Scientist: The target is an archaeal transcription regulator PadR N-terminal domain-containing protein.

Target sequence: MCGPGGCGCWHEYPERGWIQFLIMRVLYEKPMHGYQLLEEIESRSQGCHRLEPGSIYTLLRRMEERGLLESRWEKVRGGPRRRVYRLTGKGVEALRSGLTSIVKRRKLFEDLVNFYREKFEKQVGDEKAGEVSGEGPPRRS

Starting minibinder: SLKEKYENILDKALDALDKGKISAEEAVNIILFVIENFPFKKRTKKGLLKIANSLLEEVKREGDASKKTISDIMEYILMEIDTIKR

Co-folded model of the target and the binder:
Amino acid sequence: MCGPGGCGCWHEYPERGWIQFLIMRVLYEKPMHGYQLLEEIESRSQGCHRLEPGSIYTLLRRMEERGLLESRWEKVRGGPRRRVYRLTGKGVEALRSGLTSIVKRRKLFEDLVNFYREKFEKQVGDEKAGEVSGEGPPRRS
Amino acid sequence: SLKEKYENILDKALDALDKGKISAEEAVNIILFVIENFPFKKRTKKGLLKIANSLLEEVKREGDASKKTISDIMEYILMEIDTIKR
Repeated sequence: MCGPGGCGCWHEYPERGWIQFLIMRVLYEKPMHGYQLLEEIESRSQGCHRLEPGSIYTLLRRMEERGLLESRWEKVRGGPRRRVYRLTGKGVEALRSGLTSIVKRRKLFEDLVNFYREKFEKQVGDEKAGEVSGEGPPRRS
Repeated sequence: SLKEKYENILDKALDALDKGKISAEEAVNIILFVIENFPFKKRTKKGLLKIANSLLEEVKREGDASKKTISDIMEYILMEIDTIKR
């Protein structure tokens, strides 16, 4: 389905779109420098892979060029300076807009997850009890 | 530590560049020094050298480079250093 953002939504791979969201999400809480962002994103993405500094560096520069972020070199705890990123007003609006879209699609994702569990994921209990256990009605909302 | 040594070299170069105490070419040469002497993995070092040498060529051709471009590369190098556990 092509919504706001057009049919080009498939040109942004899910991982890249999620990383941009996570960057904006964590910067909404407080400013961070690039390595802090790297660590925070890896932690929140379940730590399933390490982002390379080059990948996040490129993404941060692109986001700053789009006006979503701004940065400044700052002293951090008496050590060498680090480039500290902040979410701009444009970045806040982009985050809010994206979250609204996620909220609208939440039911779709829940339905797809339930469908997968019912048709493809064979948990011992669910598989054996799917027709006879008296499983309650499918989750509706 | 070795990590702290090279981080301090970059920090001093950034400060000197900001204050006009060194030229863009001098800053890029310090960047190249850090890249060549810090024990980066081969692939990382090769990628960083390619970027820094390209920047050096730009500085020599045009007589300058933006402080933003130089500082961006310094950030990238610092992020790579930060990933290395000593």

Colleague: Every structure and binding effect here is a computed prediction, not a measurement.

Scientist: The first trial is D11F. The binder's Asp11 rests against the target's Pro80, with a salt bridge to Arg81 and a hydrogen bond to its backbone. Better binder, worse binder, or equivalent?

Colleague: A far worse binder, by prediction, with no reliable placement on the target. Phenylalanine can make neither polar interaction, which probably explains it.

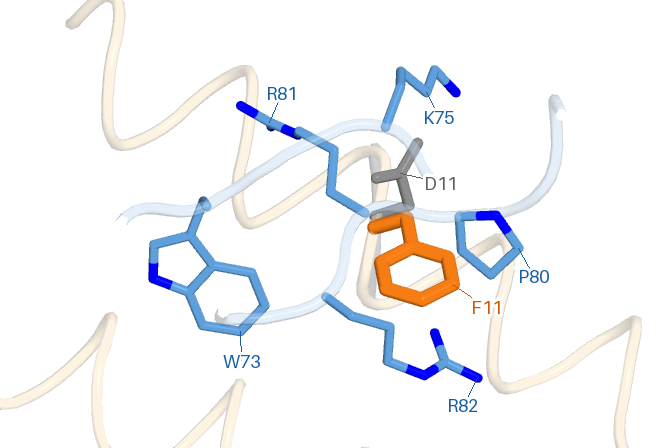
D11F overlaid on the earlier pose near the target's Pro80 and Arg81, with the old side chain gray, the new one orange and target residues blue. Each close-up shows one of several predicted models, with close polar atoms joined by dashes; some don't hold up in repeat predictions, and the text doesn't count them.

Scientist: The binder's Asp72 lies against the target's Tyr57 and Arg61, pairing with Arg61 and Arg83. Is binding lost with D72V?

Colleague: Yes, predicted binding declines steeply, and the complex is uncertain. Valine likely leaves those arginines without a countercharge.

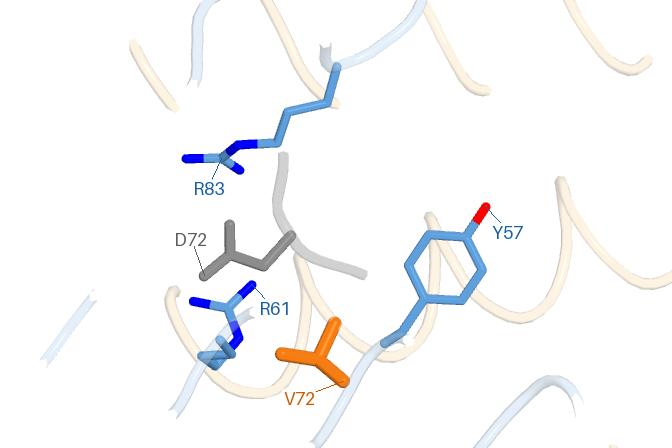
D72V beside the target's Tyr57, Arg61 and Arg83.

Scientist: Consider D18A/S71R. The binder's Asp18 grazes the target's Arg81, while Ser71 touches Trp73 and hydrogen-bonds to Arg83. Does this raise, lower, or preserve binding?

Colleague: It lowers predicted binding sharply, leaving no dependable pose. Removing an acid and adding a base may both be unwelcome near target arginines, but their effects can't be separated.

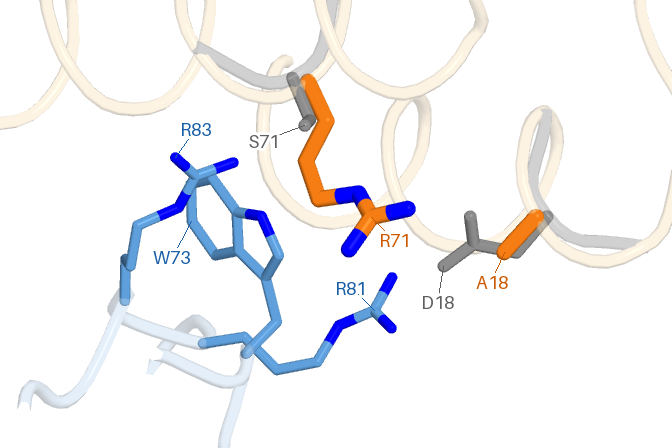
D18A/S71R overlaid on the earlier pose, with the target's Trp73, Arg81 and Arg83.

Scientist: Evaluate M79F/E80I. The binder's Met79 contacts the target's Gly34 and Pro53, and Glu80 also meets Pro53. Better, worse, or equivalent?

Colleague: Much worse in the prediction. Hydrophobic side chains seem reasonable against glycine and proline, and without a trustworthy structure the contacts offer no explanation.

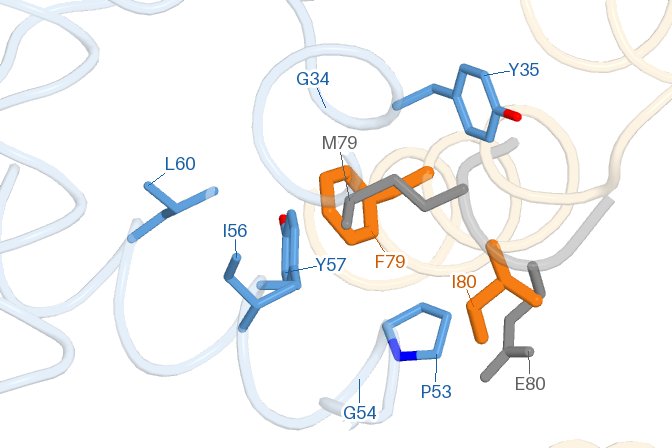
M79F/E80I near the target's Gly34, Pro53 and Tyr57.

Scientist: The binder's Leu14, in helix 1, leans on the target's Trp73. Is binding lost with L14I?

Colleague: Yes, computed binding falls a long way, and no clear pose emerges. Isoleucine branches closer to the backbone, so it may fit the helix or the tryptophan less well.

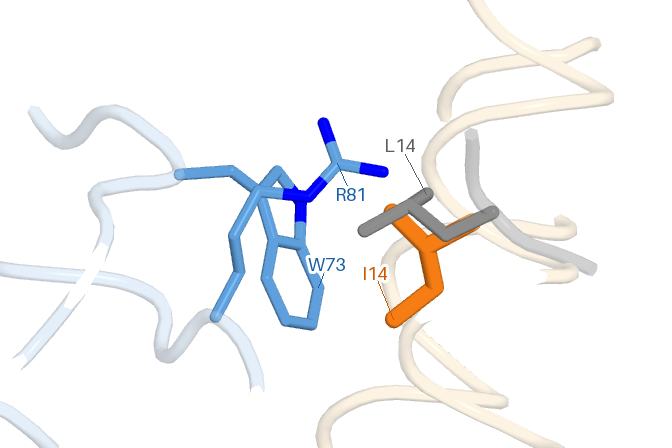
L14I overlaid on the earlier pose, beside the target's Trp73 and Arg81.

Scientist: Consider E75Q. The binder's Glu75 sits against the target's Trp73, Arg83 and Tyr85, with a salt bridge to the arginine and a hydrogen bond to the tyrosine. What happens to binding?

Colleague: It's predicted to drop, with the placement in doubt. Glutamine keeps the shape and can still hydrogen-bond, so the missing charge is the likely cause.

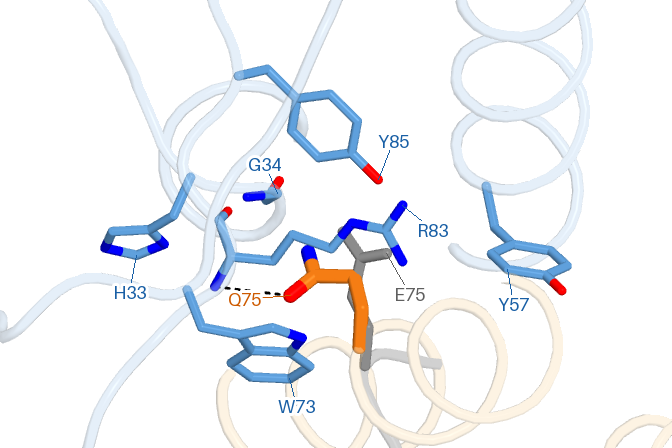
E75Q among the target's Trp73, Arg83 and Tyr85.

Scientist: Evaluate E7L/K68P. The binder's Glu7 touches the target's Pro80 and pairs with Arg82, while Lys68 sits near the like charges of Arg61 and Arg83. Better, worse, or equivalent?

Colleague: Far worse, as modelled, with no credible pose. Any relief from repulsion may be outweighed by losing the salt bridge or by putting proline in helix 4.

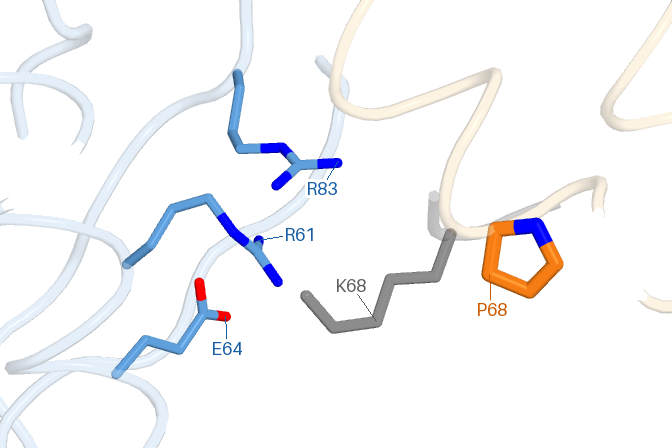
K68P overlaid on the earlier pose, near the target's Arg61 and Arg83.

Scientist: Back to the binder's Asp11, which engages the target's Pro80 and Arg81. Is binding lost with D11W?

Colleague: Yes, predicted binding declines heavily, again without a settled pose. Tryptophan could stack against arginine, but both aromatics fare poorly here, suggesting this design prefers a small acid.

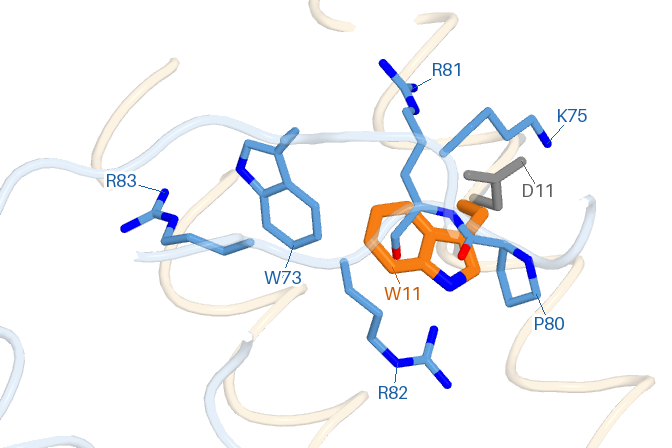
D11W overlaid on the earlier pose, by the target's Pro80 and Arg81.

Scientist: Consider D18K/D82Y. The binder's Asp18 just reaches the target's Arg81. Asp82 pairs with Arg82 and meets Tyr35 through packing and a backbone hydrogen bond. Is binding raised, lowered, or preserved?

Colleague: Greatly lowered, by prediction, and the arrangement is unresolved. Both substitutions remove acids near target arginines, and lysine may add repulsion. Either could be responsible.

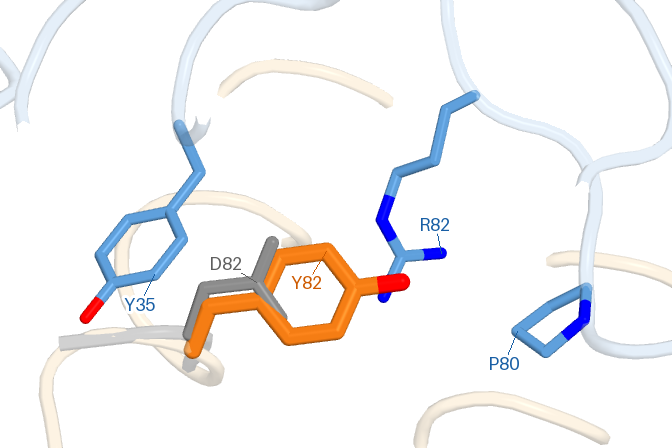
D82Y overlaid on the earlier pose, with the target's Tyr35 and Arg82.

Scientist: Evaluate L48F. The binder's Leu48, in helix 3, has no consistent contact with the target. Better, worse, or equivalent?

Colleague: A better binder in the prediction, so it replaces the starting sequence as the working design. Phe48 has no consistent contact either. However, the binder's Glu75 and Met79 now reach the target's Tyr57, and Leu78 reaches Arg82, while Tyr76 leaves Pro53 and Lys68 is no longer near Arg83. The larger ring may act indirectly, adjusting how helix 4 sits.

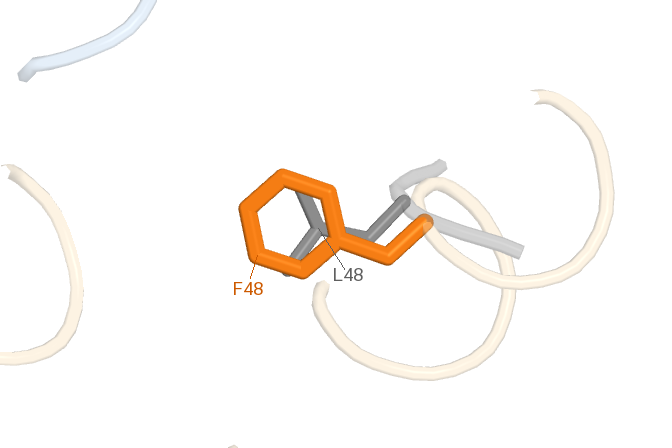
L48F, with no target residue close enough to draw.

Scientist: The binder's Ser71 still meets the target's Trp73 and Arg83, and Met79 now touches Gly34, Pro53, Ile56 and Tyr57. Is binding lost with S71D/M79F?

Colleague: Yes, computed binding declines severely, with no convincing pose. Neither substitution can be singled out, and the contacts don't explain the loss.

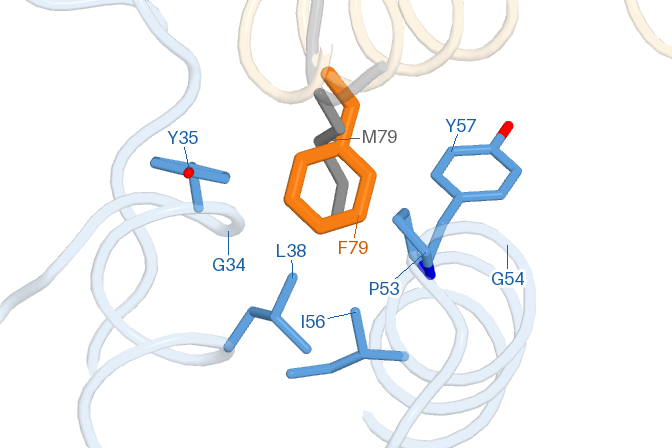
M79F near the target's Gly34, Pro53, Ile56 and Tyr57.

Scientist: Consider S71D/E80I, replacing that same binder serine along with Glu80, which touches the target's Pro53. Does it raise, lower, or preserve binding?

Colleague: It raises predicted binding, and both substitutions join the working design. Asp71 packs against the target's Trp73 and hydrogen-bonds to it, while Ile80 makes no lasting contact. The binder also shifts. Its Thr44 hydrogen-bonds to the target's Glu52 and Phe48 reaches Pro53 and Gly54, while Glu7 leaves Pro80 and Arg82, and Asp11 leaves Pro80. Bringing helix 3 into the interface may be the benefit, though neither substitution alone can be credited.

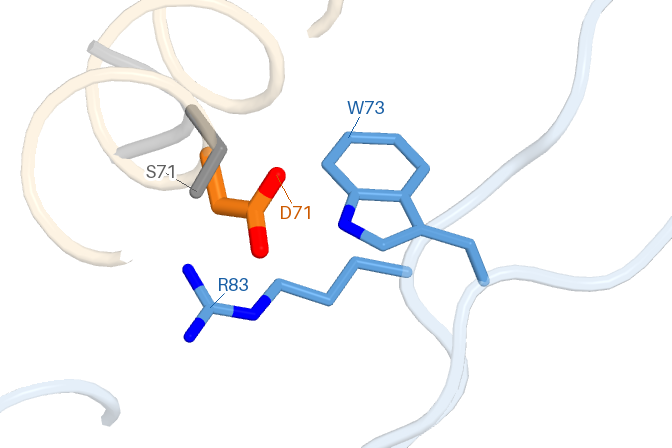
S71D beside the target's Trp73 and Arg83.

Scientist: Evaluate E75L. The binder's Glu75 now lies among the target's Tyr57, Trp73, Arg83 and Tyr85, keeping its salt bridge and hydrogen bond. Better, worse, or equivalent?

Colleague: Predicted to be far worse. Leucine retains only packing against Trp73 and Arg83. The pose shifts, and the binder's Thr44 and Phe48 lose their new contacts. Its Asp71 picks up a salt bridge to the target's Arg83, but that apparently can't replace the glutamate's polar interactions.

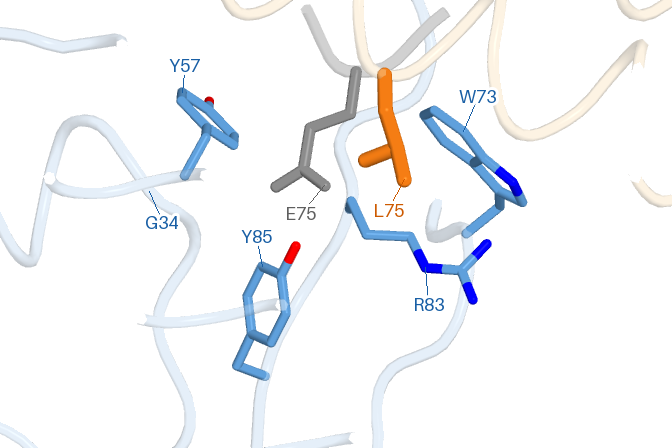
E75L among the target's Tyr57, Trp73, Arg83 and Tyr85.

Scientist: The binder's Leu55 only brushes the target's Tyr57, while Leu78 nestles against Trp73, Pro80 and Arg82. Is binding lost with L55M/L78D?

Colleague: Yes, modelled binding declines sharply, and the pose can't be trusted. A short, charged aspartate probably covers the tryptophan and proline poorly, although Met55 could contribute too.

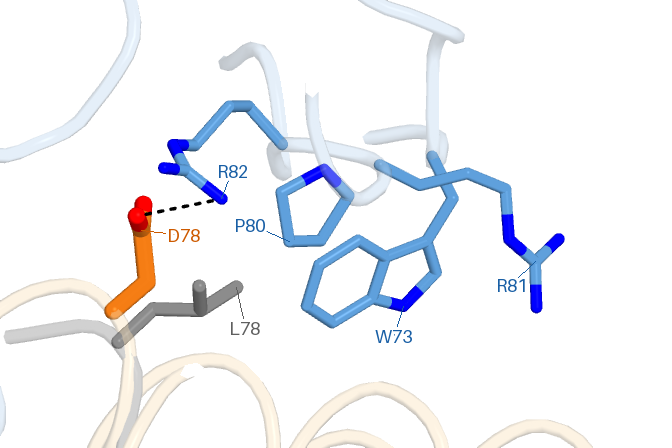
L78D near the target's Trp73, Pro80 and Arg82.

Scientist: Consider Y76F/M79F. The binder's Tyr76 rests on the target's Tyr57, and Met79 contacts Gly34, Tyr35, Pro53 and Ile56. Does it raise, lower, or preserve binding?

Colleague: It's predicted to raise it, and this becomes the working design. Phe76 stays on Tyr57, while Phe79 keeps the methionine's contacts and adds Tyr57. The binder's Leu14 also gains the target's Pro80, and Arg86 gains Tyr35. The rings plausibly fill this nonpolar patch better. Since M79F appears in two earlier losing pairs, its value may depend on the shifted pose or on Phe76.

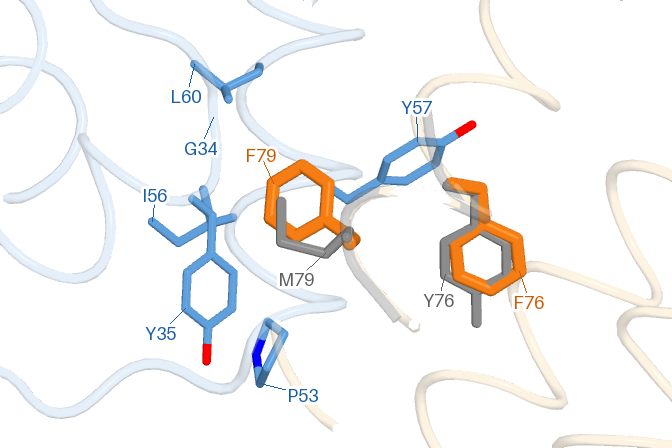
Y76F/M79F with the target's Gly34, Tyr35, Pro53, Ile56 and Tyr57.

Scientist: Evaluate E75Y, where the binder's glutamate still pairs with the target's Arg83, hydrogen-bonds to Tyr85 and touches Tyr57 and Trp73. Better, worse, or equivalent?

Colleague: A worse binder, as computed. Tyrosine keeps a hydrogen bond to Tyr85 and packs against Tyr57, Arg61 and Arg83, but gives up Trp73 and the salt bridge. With glutamine and leucine also losing, the negative charge looks like the essential feature.

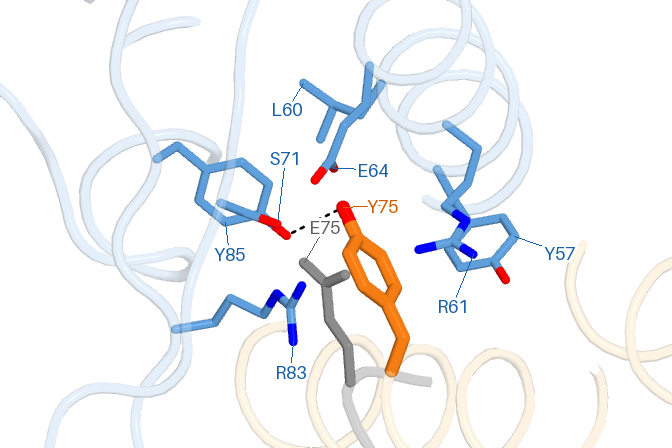
E75Y among the target's Tyr57, Arg61, Arg83 and Tyr85.

Scientist: The binder's Thr83, late in helix 4, touches the target's Pro53. Is binding lost with T83W?

Colleague: Yes, predicted binding declines. Tryptophan keeps Pro53 and reaches Leu38, but the binder's Phe79 loses the target's Tyr57, Phe48 loses Gly54, and Thr44 loses its hydrogen bond to Glu52. The added bulk seems to disturb more than it contributes.

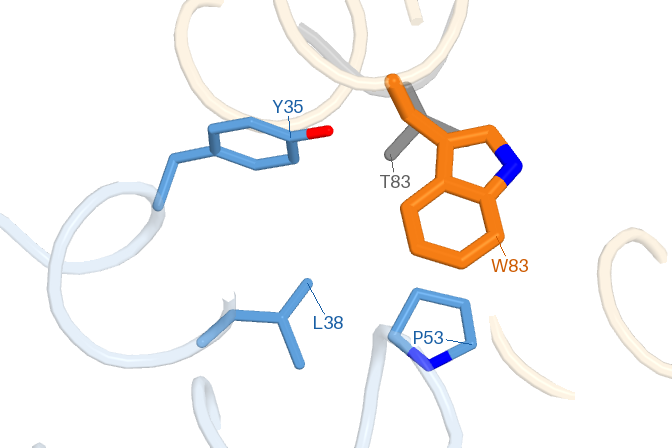
T83W near the target's Tyr35, Leu38 and Pro53.

Scientist: Consider D72V/L78E. The binder's Asp72 pairs with the target's Arg61 and Arg83 and has a backbone hydrogen bond with Tyr57. Leu78 covers Trp73, Pro80 and Arg82. Is binding raised, lowered, or preserved?

Colleague: Lowered a great deal in the prediction. Val72 keeps the backbone bond and still touches Arg61, but forms no salt bridges. Glu78 gains one with Arg82 and loses Pro80. D72V alone is already very costly in the starting design, so it's a likely contributor, and the glutamate's own effect remains unclear.

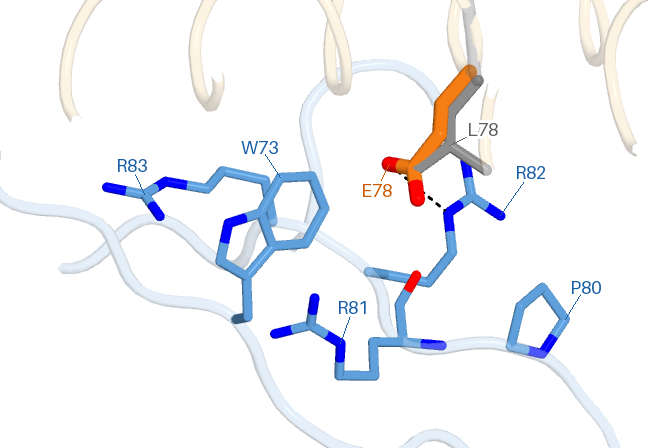
L78E beside the target's Trp73, Pro80 and Arg82.

Scientist: Which design comes out best overall?

Colleague: The working design carrying L48F/S71D/Y76F/M79F/E80I. It's predicted to bind far better than the starting design, with a confidently modelled interface.

Its sequence: SLKEKYENILDKALDALDKGKISAEEAVNIILFVIENFPFKKRTKKGFLKIANSLLEEVKREGDASKKTIDDIMEFILFIIDTIKR

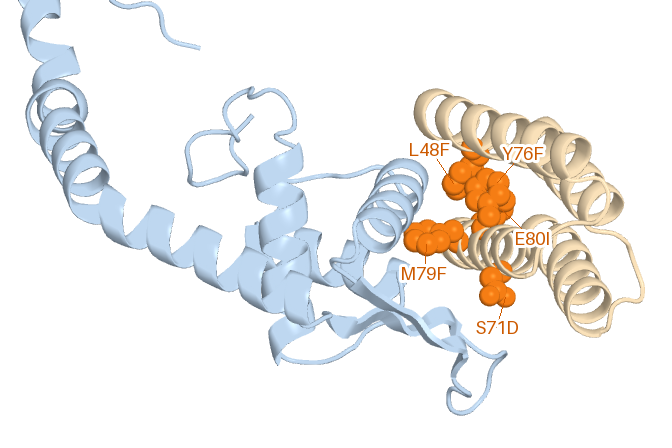
The whole final complex, with the target pale blue, the binder pale orange and side chains that differ from the start as orange spheres.

Scientist: What does this target want from a binder?

Colleague: The predictions favor acids facing its arginines, mostly from helix 4. The clearest cases are the binder's Asp72, pairing with the target's Arg61 and Arg83, and Glu75, engaging Arg83 and Tyr85. The binder's Asp18 and Asp82 also pair with the target's Arg81 and Arg82 respectively, and Asp71 hydrogen-bonds to Trp73, though their individual worth is less certain.

Alongside those charges, the predictions favor fitted nonpolar packing. The binder's Phe76 and Phe79 meet the target's Tyr57, with Phe79 extending across Gly34, Tyr35, Pro53 and Ile56. The binder's Phe48 covers the target's Pro53 and Gly54, while Leu78 lies against Trp73 and Pro80, and Leu14 against Pro80.

They argue against neutralizing binder positions 72 and 75, placing aromatics at 11 or isoleucine at 14 in the starting pose, and putting tryptophan at 83. More tentatively, since these come in pairs, they disfavor bases at 18 or 71, acids at 78 and proline at 68. Combinations need judging together, because the same substitution can appear in both a predicted loss and a predicted gain.